# Designing an antibody against a Clostridium nucleotidyltransferase domain

Our target is a nucleotidyltransferase domain-containing protein from Clostridium. Its site combines an exposed strand edge, a cluster of acidic side chains, and helices bearing both hydrophobic and charged residues.

Here is the target: MFESFENVYLFGSIINEKRTPNDIDLLLIYKDFSSRLLIDLDKISTIFDQLYGFSFDLTVLSEHEEEESSFIIRLNSNYLKLK

We start from this antibody Fv: VH: EVQLVESGGGLVKPGGSLRLSCAASGFNVGSKAMHWVRQAPGKGLEWVSSIVGPGSRTYYADSVKGRFTISRDNSGNSLFLQMNSLRVEDTAVYYCARGIIFSSFVPPLDYFKNWGQGTLVTVSS VL: QSVLTQTPSASGTPGQRVTISCSGSRSNIGSNNVYWFQQFPGAAPQLLIYRNSNRASGVPARFSGSKSDTSASLAISGLRSEDEAHYYCAAYDNSLSGYVFGGGTKVTVL

The predicted pose of the binder on its target:
């Protein structure tokens, strides 16, 4: 299910606080866009909702978009790398 | 806690213009897909426009295409809807809404997770 | 004229089960996930069900959603007076390249 993504990170309030958060954030980094990416994204969303019982907010960036925005650096290591 | 507060509604004549604002707190408007959805008095909901991704790609319902422009100011954490060439059928409460996906594309997975309280636009002679 | 068709009203007594239908086509419900929103009088809509059957945070278990072919259903089991509201279904429509909503169903608790 992560085949379309180079890297996957869990971040947001669930990482920064030990209490039950309102939002759980998933960062998904891809190399090339494809229609398979949309299928994988739907599967990931469904599985993670089932595993954690919370709704997820999805940040989906290409490698170039992540580098340009410095998204991972701005998390200041407050993340859990899943892939 | 996510909050969205719309403003800028009012009475305007057909052919006129109006600019709606949506002030966001509890999240960065530049880090989520953002939407406008409207509801005519006594009627159902109608999607109007979306702005997505770091590239700020925009999307519009056919009924407003060419007349409405969605934009955002990330430093001011605000979403906007510029409405030109207004018609009587544009009369509605306009809601801003936050999606769950931040990407340079609009996948069919995005949905309206958080809503503001709405601002009324009345287009009448 | 909503793209998705809902019956305009449904009613029940406290404790009963109420079912709301939402009918679409292959370009919307048949291909894409269904969402449900609850709207109390004078208030903004609130997300109730996402991706066909998942309850939003804080939504009681008596609300359930399902989808089959080009139709979707919202069921409220154990109806309570606070469930009196308008309910809207929604889906992305591939042919319109946008989101479409049902016309809404007013649920009345007798």
């Amino acid at each position: 299910m992560f085949e379309s993504f180079e890297n996957v990170y869990l971040f947001g309030s669930i990482i920064n606080e030990k209490r039950t958060p309102n939002d759980i954030d998933l960062l998904l980094i891809y190399k090339d866009f494809s229609s398979r990416l949309l299928i994988d994204l739907d599967k990931i969303s469904t599985i993670f909702d089932q595993l954690y019982g919370f709704s997820f907010d999805l940040t989906v960036l290409s490698e170039h978009e992540e580098e340009e925005s410095s998204f991972i650096i701005r998390l200041n290591s407050n993340y859990l790398k899943l892939k | 806690e996510v909050q969205l507060v719309e403003s800028g509604g009012g009475l305007v004549k057909p052919g006129g213009s109006l600019r709606l604002s949506c002030a966001a707190s509890g999240f960065n408007v530049g880090s989520k897909a953002m939407h406008w959805v409207r509801q005519a008095p006594g009627k159902g909901l109608e999607w109007v426009s979306s702005i997505v991704g770091p590239g700020s790609r925009t999307y519009y319902a056919d009924s407003v295409k060419g007349r409405f422009t969605i934009s955002r100011d990330n430093s001011g954490n605000s979403l906007f809807l510029q409405m030109n060439s207004l018609r009587v059928e544009d009369t509605a409460v306009y809601y801003c809404a936050r999606g769950i996906i931040f990407s340079s594309f609009v996948p069919p997975l995005d949905y309206f997770k958080n809503w503001g309280q709405g601002t009324l636009v009345t287009v009448s002679s | 004229q909503s793209v998705l068709t809902q019956t305009p009203s449904a009613s029940g007594t406290p404790g009963q089960r109420v079912t709301i239908s939402c009918s679409g086509s292959r370009s919307n419900i048949g291909s894409n996930n269904v969402y449900w929103f609850q709207q109390f009088p004078g208030a903004a809509p609130q997300l109730l069900i996402y991706r066909n059957s998942n309850r939003a945070s804080g939504v009681p278990a008596r609300f359930s959603g399902s989808k089959s072919d080009t139709s979707a259903s919202l069921a409220i089991s154990g109806l309570r007076s606070e469930d009196e509201a308008h309910y809207y279904c929604a889906a992305y429509d591939n042919s319109l390249s946008g989101y479409v909503f049902g016309g809404g169903t007013k649920v009345t608790v007798l």

HC and LC mark the binder's heavy and light chains, each numbered sequentially. Every structure and binding effect I describe is computed, not measured.

## 1. HC N28T and HC Y111F

HC Asn28 has no steady target contact, and HC Tyr111 only grazes target Ser55 and Phe56. With both swaps, binding is expected to stay level with the current lead, our starting design, which we keep.

Neither new residue engages the target, which probably explains the tolerance, although LC Arg51 loses its salt bridge to target Asp49.

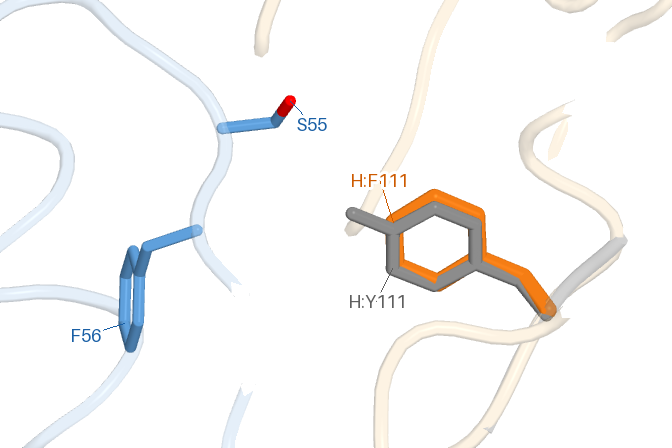
HC Y111F is shown with the old side chain gray, the new one orange, and target Ser55 and Phe56 blue. Here and below, any dashes link polar atoms that lie close in one sampled model; the text counts only contacts that most of the models share.

## 2. HC L109F and LC R51T

HC Leu109 rests against target Leu41 and Asp42, while LC Arg51 hydrogen-bonds to target Ser45's backbone and pairs with Asp49. Bottom line: much poorer predicted binding.

The variant has no reliable placement, so its contacts are unknown. Threonine cannot form that salt bridge, and phenylalanine may crowd the helix.

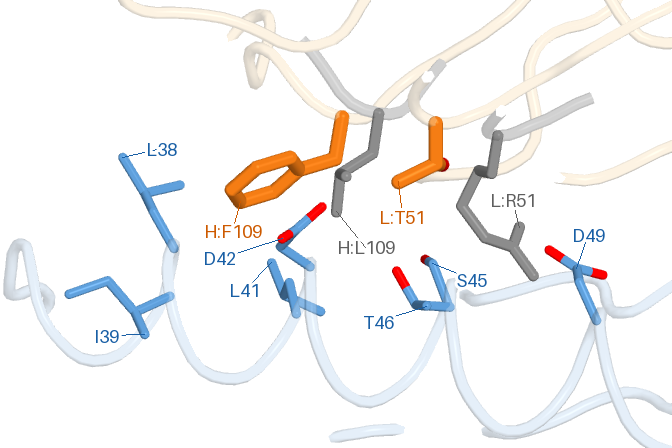
LC R51T and HC L109F appear with target Leu41, Asp42, Ser45 and Asp49.

## 3. HC P54K and HC Y111R

HC Pro54 lies against target Leu61 and Glu65; HC Tyr111 skims target Ser55 and Phe56. The way I see it, this pair is a predicted loss for binding.

The modelled arrangement is uncertain. Perhaps proline's compact ring matters more than extra positive charge, even beside a glutamate.

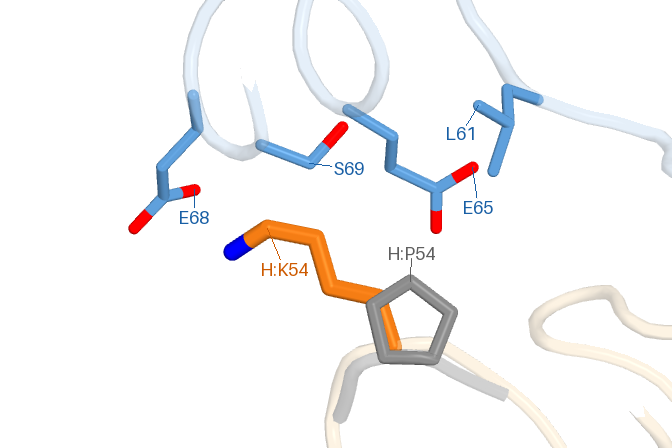
HC P54K appears with target Leu61, Glu65, Glu68 and Ser69.

## 4. HC F102I and HC P107L

HC Phe102 makes backbone hydrogen bonds with target Leu58 and Val60 and covers Thr59 and Leu61. HC Pro107 brushes target Leu38. Once both are swapped, binding is expected to fall far below the current lead.

No dependable pose emerges. Isoleucine may cover the strand less well, or leucine may disturb the loop.

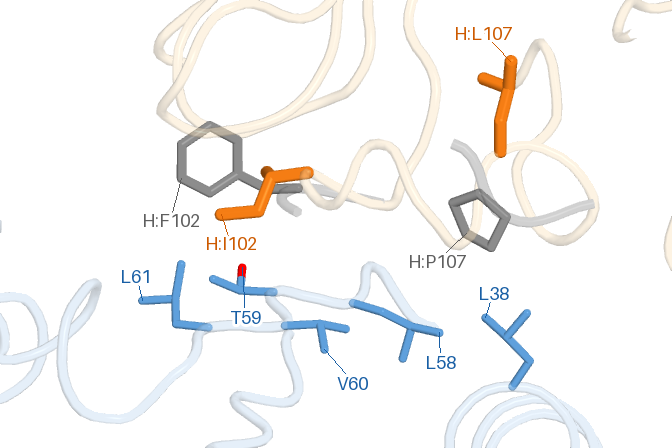
HC F102I and P107L are laid onto the earlier pose, with target Leu38 and Leu58 through Leu61.

## 5. HC F102P and LC Y50D

HC Phe102 pairs with the target strand, and LC Tyr50, a framework residue, hydrogen-bonds to target Asp49. The bottom line is a steep drop in predicted binding.

The new contacts are unresolved, but chemistry suggests problems with both swaps: proline lacks the backbone NH used in strand pairing, and aspartate should repel Asp49.

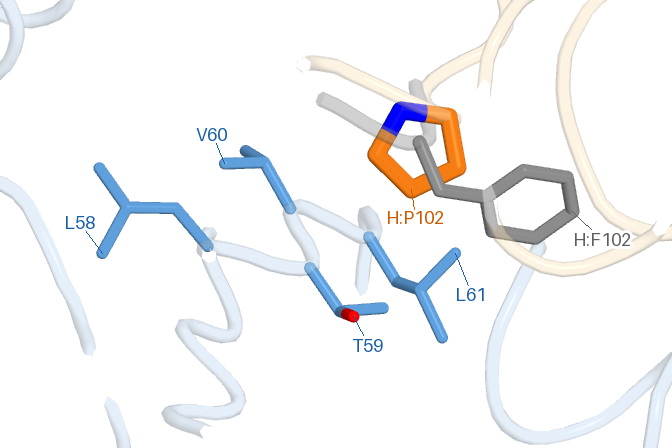
HC F102P is drawn with target Leu58 through Leu61.

## 6. HC F102M and HC K113L

HC Phe102 covers target Thr59 and Leu61, while HC Lys113 forms salt bridges with target Asp23 and Asp57 and hydrogen-bonds to Ser55. I read this as a loss for predicted binding.

Placement is again doubtful. Leucine cannot balance the acidic cluster, though losing the aromatic ring may also contribute.

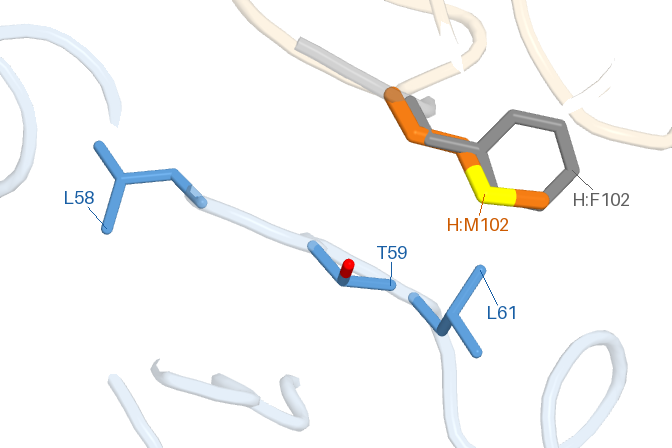
HC F102M appears with target Leu58, Thr59 and Leu61.

## 7. HC F102V and HC S104I

Near strand-bound HC Phe102, HC Ser104 hydrogen-bonds to target Glu65. With these swaps, binding is expected to decrease sharply relative to the current lead.

Without a trustworthy pose I can only infer why: valine offers less surface, and isoleucine has no hydroxyl for the glutamate.

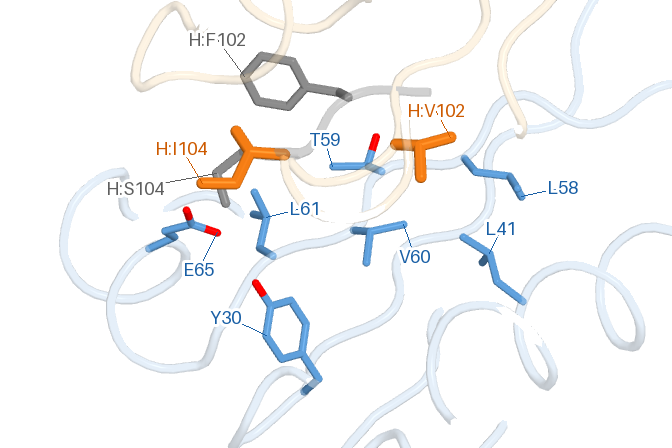
HC F102V and S104I are overlaid on the earlier pose, with target Thr59, Val60, Leu61 and Glu65.

## 8. HC I100V and HC F105V

HC Ile100 touches target Asp57 and pairs its backbone with Leu58. HC Phe105 nestles among target Tyr30, Phe33, Leu38 and Val60. Bottom line: predicted binding is about unchanged, and we keep the starting design.

HC Val100 preserves its predecessor's contacts, while HC Val105 reaches only Tyr30 and Phe33. Neighbouring HC Val106 now meets target Leu38 and Leu41, possibly compensating.

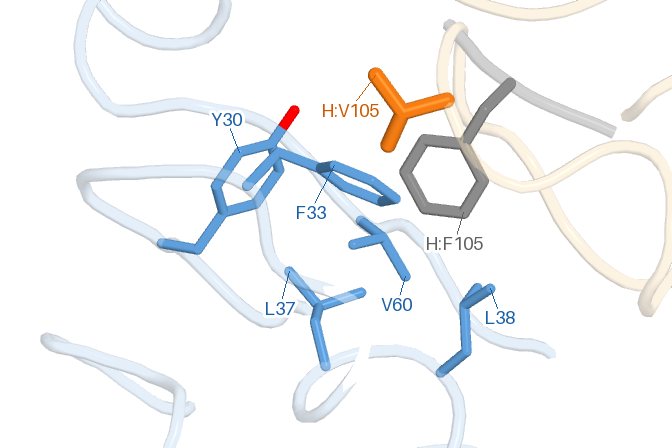
HC F105V is shown with target Tyr30, Phe33, Leu37, Leu38 and Val60.

## 9. HC K113R and LC R51M

HC Lys113 pairs with target Asp23 and Asp57, and LC Arg51 with target Asp49. As I see it, this trial is a large predicted loss.

The complex cannot be modelled with confidence. I suspect methionine, which removes a charge, more than arginine, which preserves one.

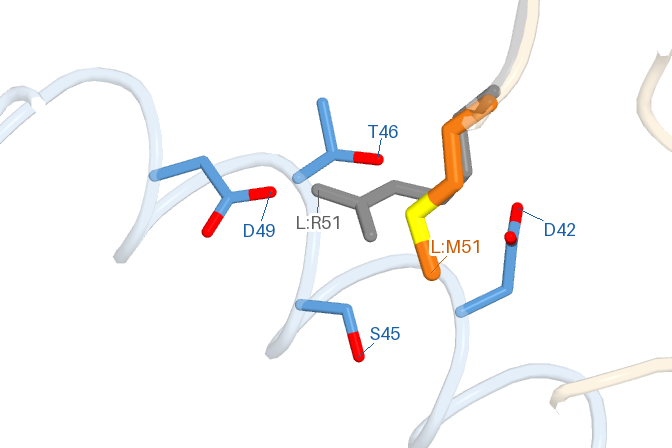
LC R51M is laid onto the earlier pose, with target Ser45 and Asp49.

## 10. HC K32Y and HC S103F

HC Lys32, in CDR-H1, forms salt bridges with target Asp25 and Asp57; HC Ser103 sits against target Val60. Once both change, binding is expected to drop far below the current lead.

No clear pose results. Tyrosine gives up the charge pairing, and phenylalanine may be too bulky for serine's place.

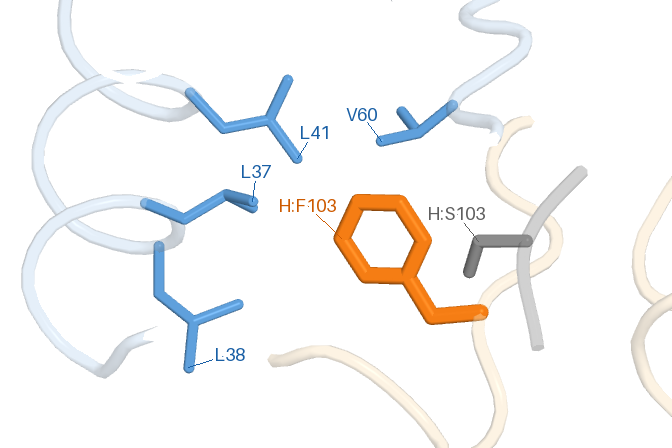
HC S103F is superimposed on the earlier pose, with target Leu37, Leu38, Leu41 and Val60.

## 11. LC N33H and LC R51L

LC Asn33 hydrogen-bonds to target Asp42, and LC Arg51 holds target Ser45 and Asp49. The bottom line here is far poorer computed binding.

The geometry is uncertain. Every trial removing LC Arg51 fares badly, suggesting its charge matters, although it never changes alone.

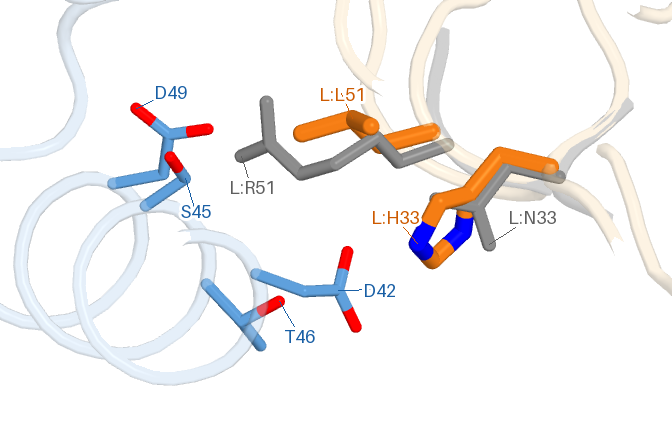
LC R51L and N33H are overlaid on the earlier pose, with target Asp42, Ser45 and Asp49.

## 12. HC I100T and HC K113R

HC Ile100 meets target Asp57 and Leu58; HC Lys113 meets target Asp23, Ser55 and Asp57. To my eye, this is a non-event for predicted binding, so the current lead stays.

HC Thr100 keeps the backbone bond to Leu58. HC Arg113 pairs with Asp23 and leans on Ser55, but lets go of Asp57. Retained charge probably suffices, which points further toward LC R51M as the trouble in trial 9.

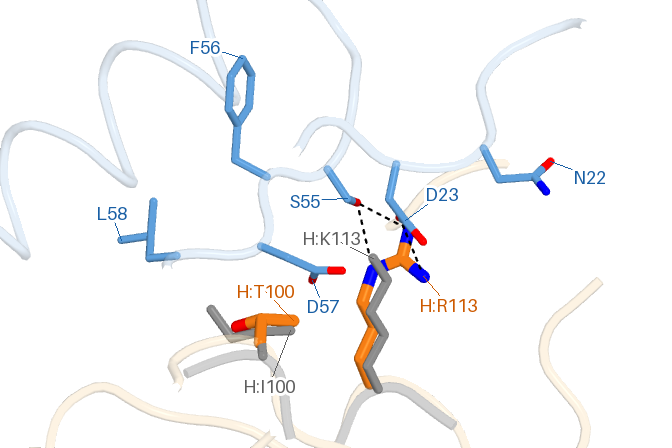
HC K113R and I100T appear with target Asp23, Ser55, Asp57 and Leu58.

## 13. HC S103D and LC Y50S

HC Ser103 touches target Val60, and LC Tyr50 lies against and hydrogen-bonds to target Asp49. With this variant, binding is expected to decrease greatly.

I have no reliable contacts to inspect. Aspartate may be unwelcome on this acidic surface, and serine is probably too short to reach Asp49.

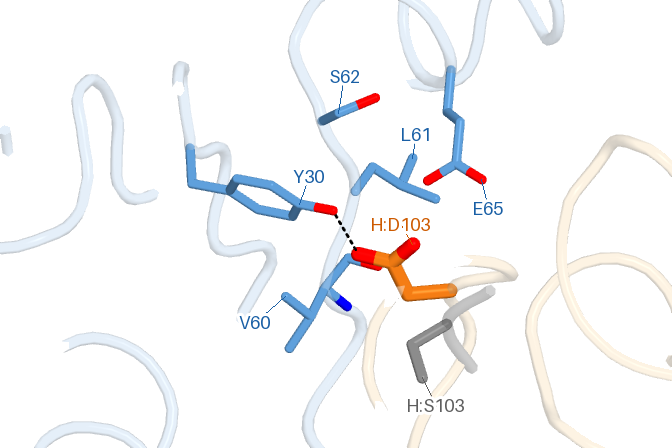
HC S103D is drawn with target Tyr30, Val60 and Glu65.

## 14. HC S104H and HC K113N

HC Ser104 hydrogen-bonds to target Glu65, while HC Lys113 bridges target Asp23 and Asp57. Bottom line: much weaker predicted binding.

The binder's position is unresolved. Asparagine removes the positive charge, as leucine does in trial 6, and histidine may not fit where serine does.

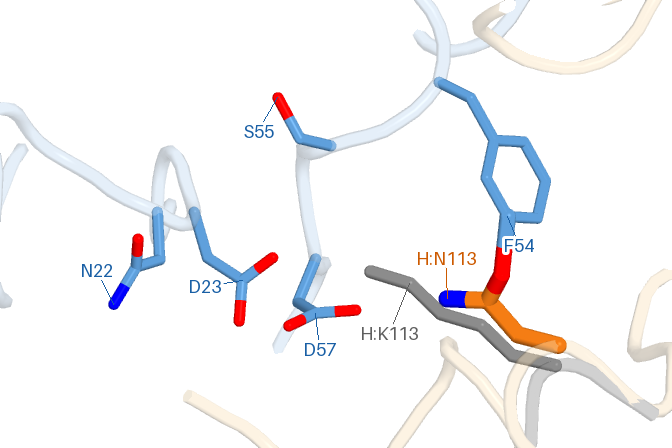
HC K113N appears with target Asp23, Ser55 and Asp57.

## 15. HC R98K, HC V106A and HC Y111F

HC Arg98 pairs with target Asp23 and Asp57. HC Val106 has no lasting contact, and HC Tyr111 grazes target Ser55 and Phe56. The way I see it, this is a predicted gain, and all three swaps enter the current lead.

HC Lys98 keeps only the Asp57 salt bridge, and neither HC Ala106 nor HC Phe111 engages the target. The contacts don't explain the improvement.

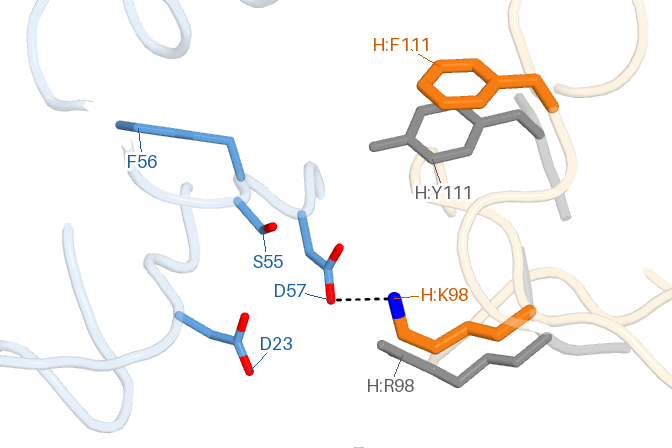
HC R98K and Y111F are shown with target Asp23, Ser55, Phe56 and Asp57.

## 16. HC S31E and HC I100N

HC Ser31 has no steady partner, and HC Ile100 now makes only its backbone bond with target Leu58. Once both are swapped, binding is expected to increase over the current lead, so both carry forward.

HC Glu31 rests on target Phe71 and forms a salt bridge with Arg74. HC Asn100 keeps the Leu58 bond and adds a hydrogen bond to target Phe56's backbone. Either addition could explain the gain, despite LC Arg51 losing its bond to target Ser45's backbone.

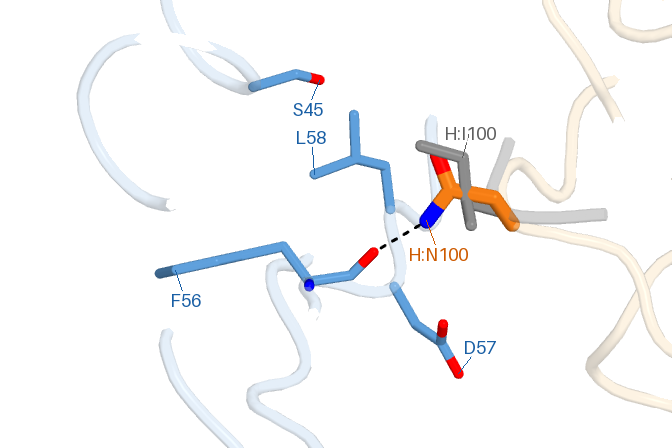
HC I100N appears with target Phe56, Asp57 and Leu58.

## 17. HC P107G and LC Y50R

HC Pro107 now has no consistent contact, while LC Tyr50 touches and hydrogen-bonds to target Asp49. Bottom line: improved predicted binding, and both swaps are kept.

LC Arg50 forms a salt bridge with Asp49, and HC Gly107 makes no steady contact. HC Leu109 regains target Asp42, lost in trial 15, while HC Ser103 leaves target Val60. Charge pairing is a plausible reason, consistent with the aspartate and serine variants, but glycine may also help the loop settle.

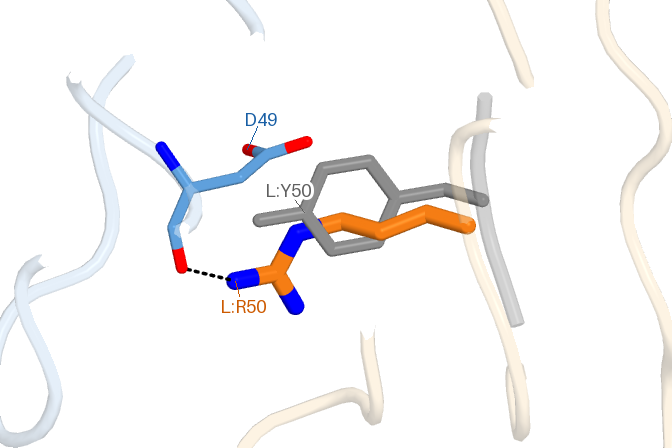
LC Y50R is drawn with target Asp49.

## What this target wants

The best design comes from trial 17, with far better predicted binding than the start and a confidently modelled interface. It carries HC S31E, R98K, I100N, V106A, P107G and Y111F, plus LC Y50R.

Here is its sequence: VH: EVQLVESGGGLVKPGGSLRLSCAASGFNVGEKAMHWVRQAPGKGLEWVSSIVGPGSRTYYADSVKGRFTISRDNSGNSLFLQMNSLRVEDTAVYYCAKGNIFSSFAGPLDFFKNWGQGTLVTVSS VL: QSVLTQTPSASGTPGQRVTISCSGSRSNIGSNNVYWFQQFPGAAPQLLIRRNSNRASGVPARFSGSKSDTSASLAISGLRSEDEAHYYCAAYDNSLSGYVFGGGTKVTVL

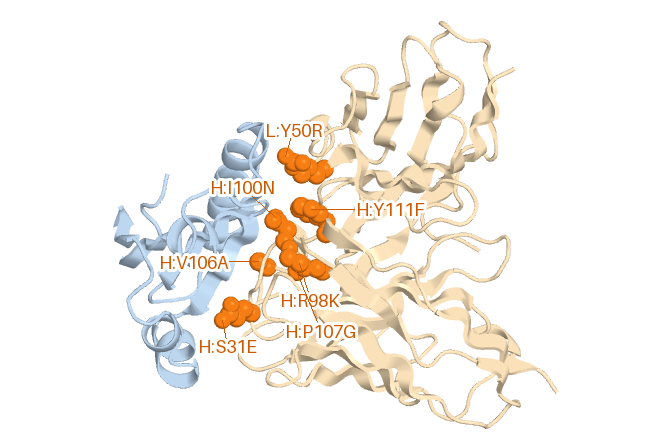
The whole final complex shows the target pale blue, the binder pale orange, and side chains changed from the start as orange spheres.

The predictions favor a CDR-H3 that pairs its backbone with target Leu58 and Val60 through HC positions 100 and 102. Position 100 accepts several side chains, with asparagine adding hydrogen bonds, while 102 appears to prefer phenylalanine. Hydrophobic HC Phe105 and Leu109 cover the patch around target Leu38 and Leu41, although valine is tolerated at 105.

Around that core, they favor complementary charges: HC Lys32, Lys98 and Lys113 at the cluster of target Asp23, Asp25 and Asp57; LC Arg50 and Arg51 at target Asp49; and HC Glu31 at target Arg74.

They argue against neutralizing HC Lys32, HC Lys113 or LC Arg51, replacing HC Phe102, enlarging HC Ser103 or Ser104, or placing acid against acid. Because the swaps always come in combinations, each of these preferences remains an inference.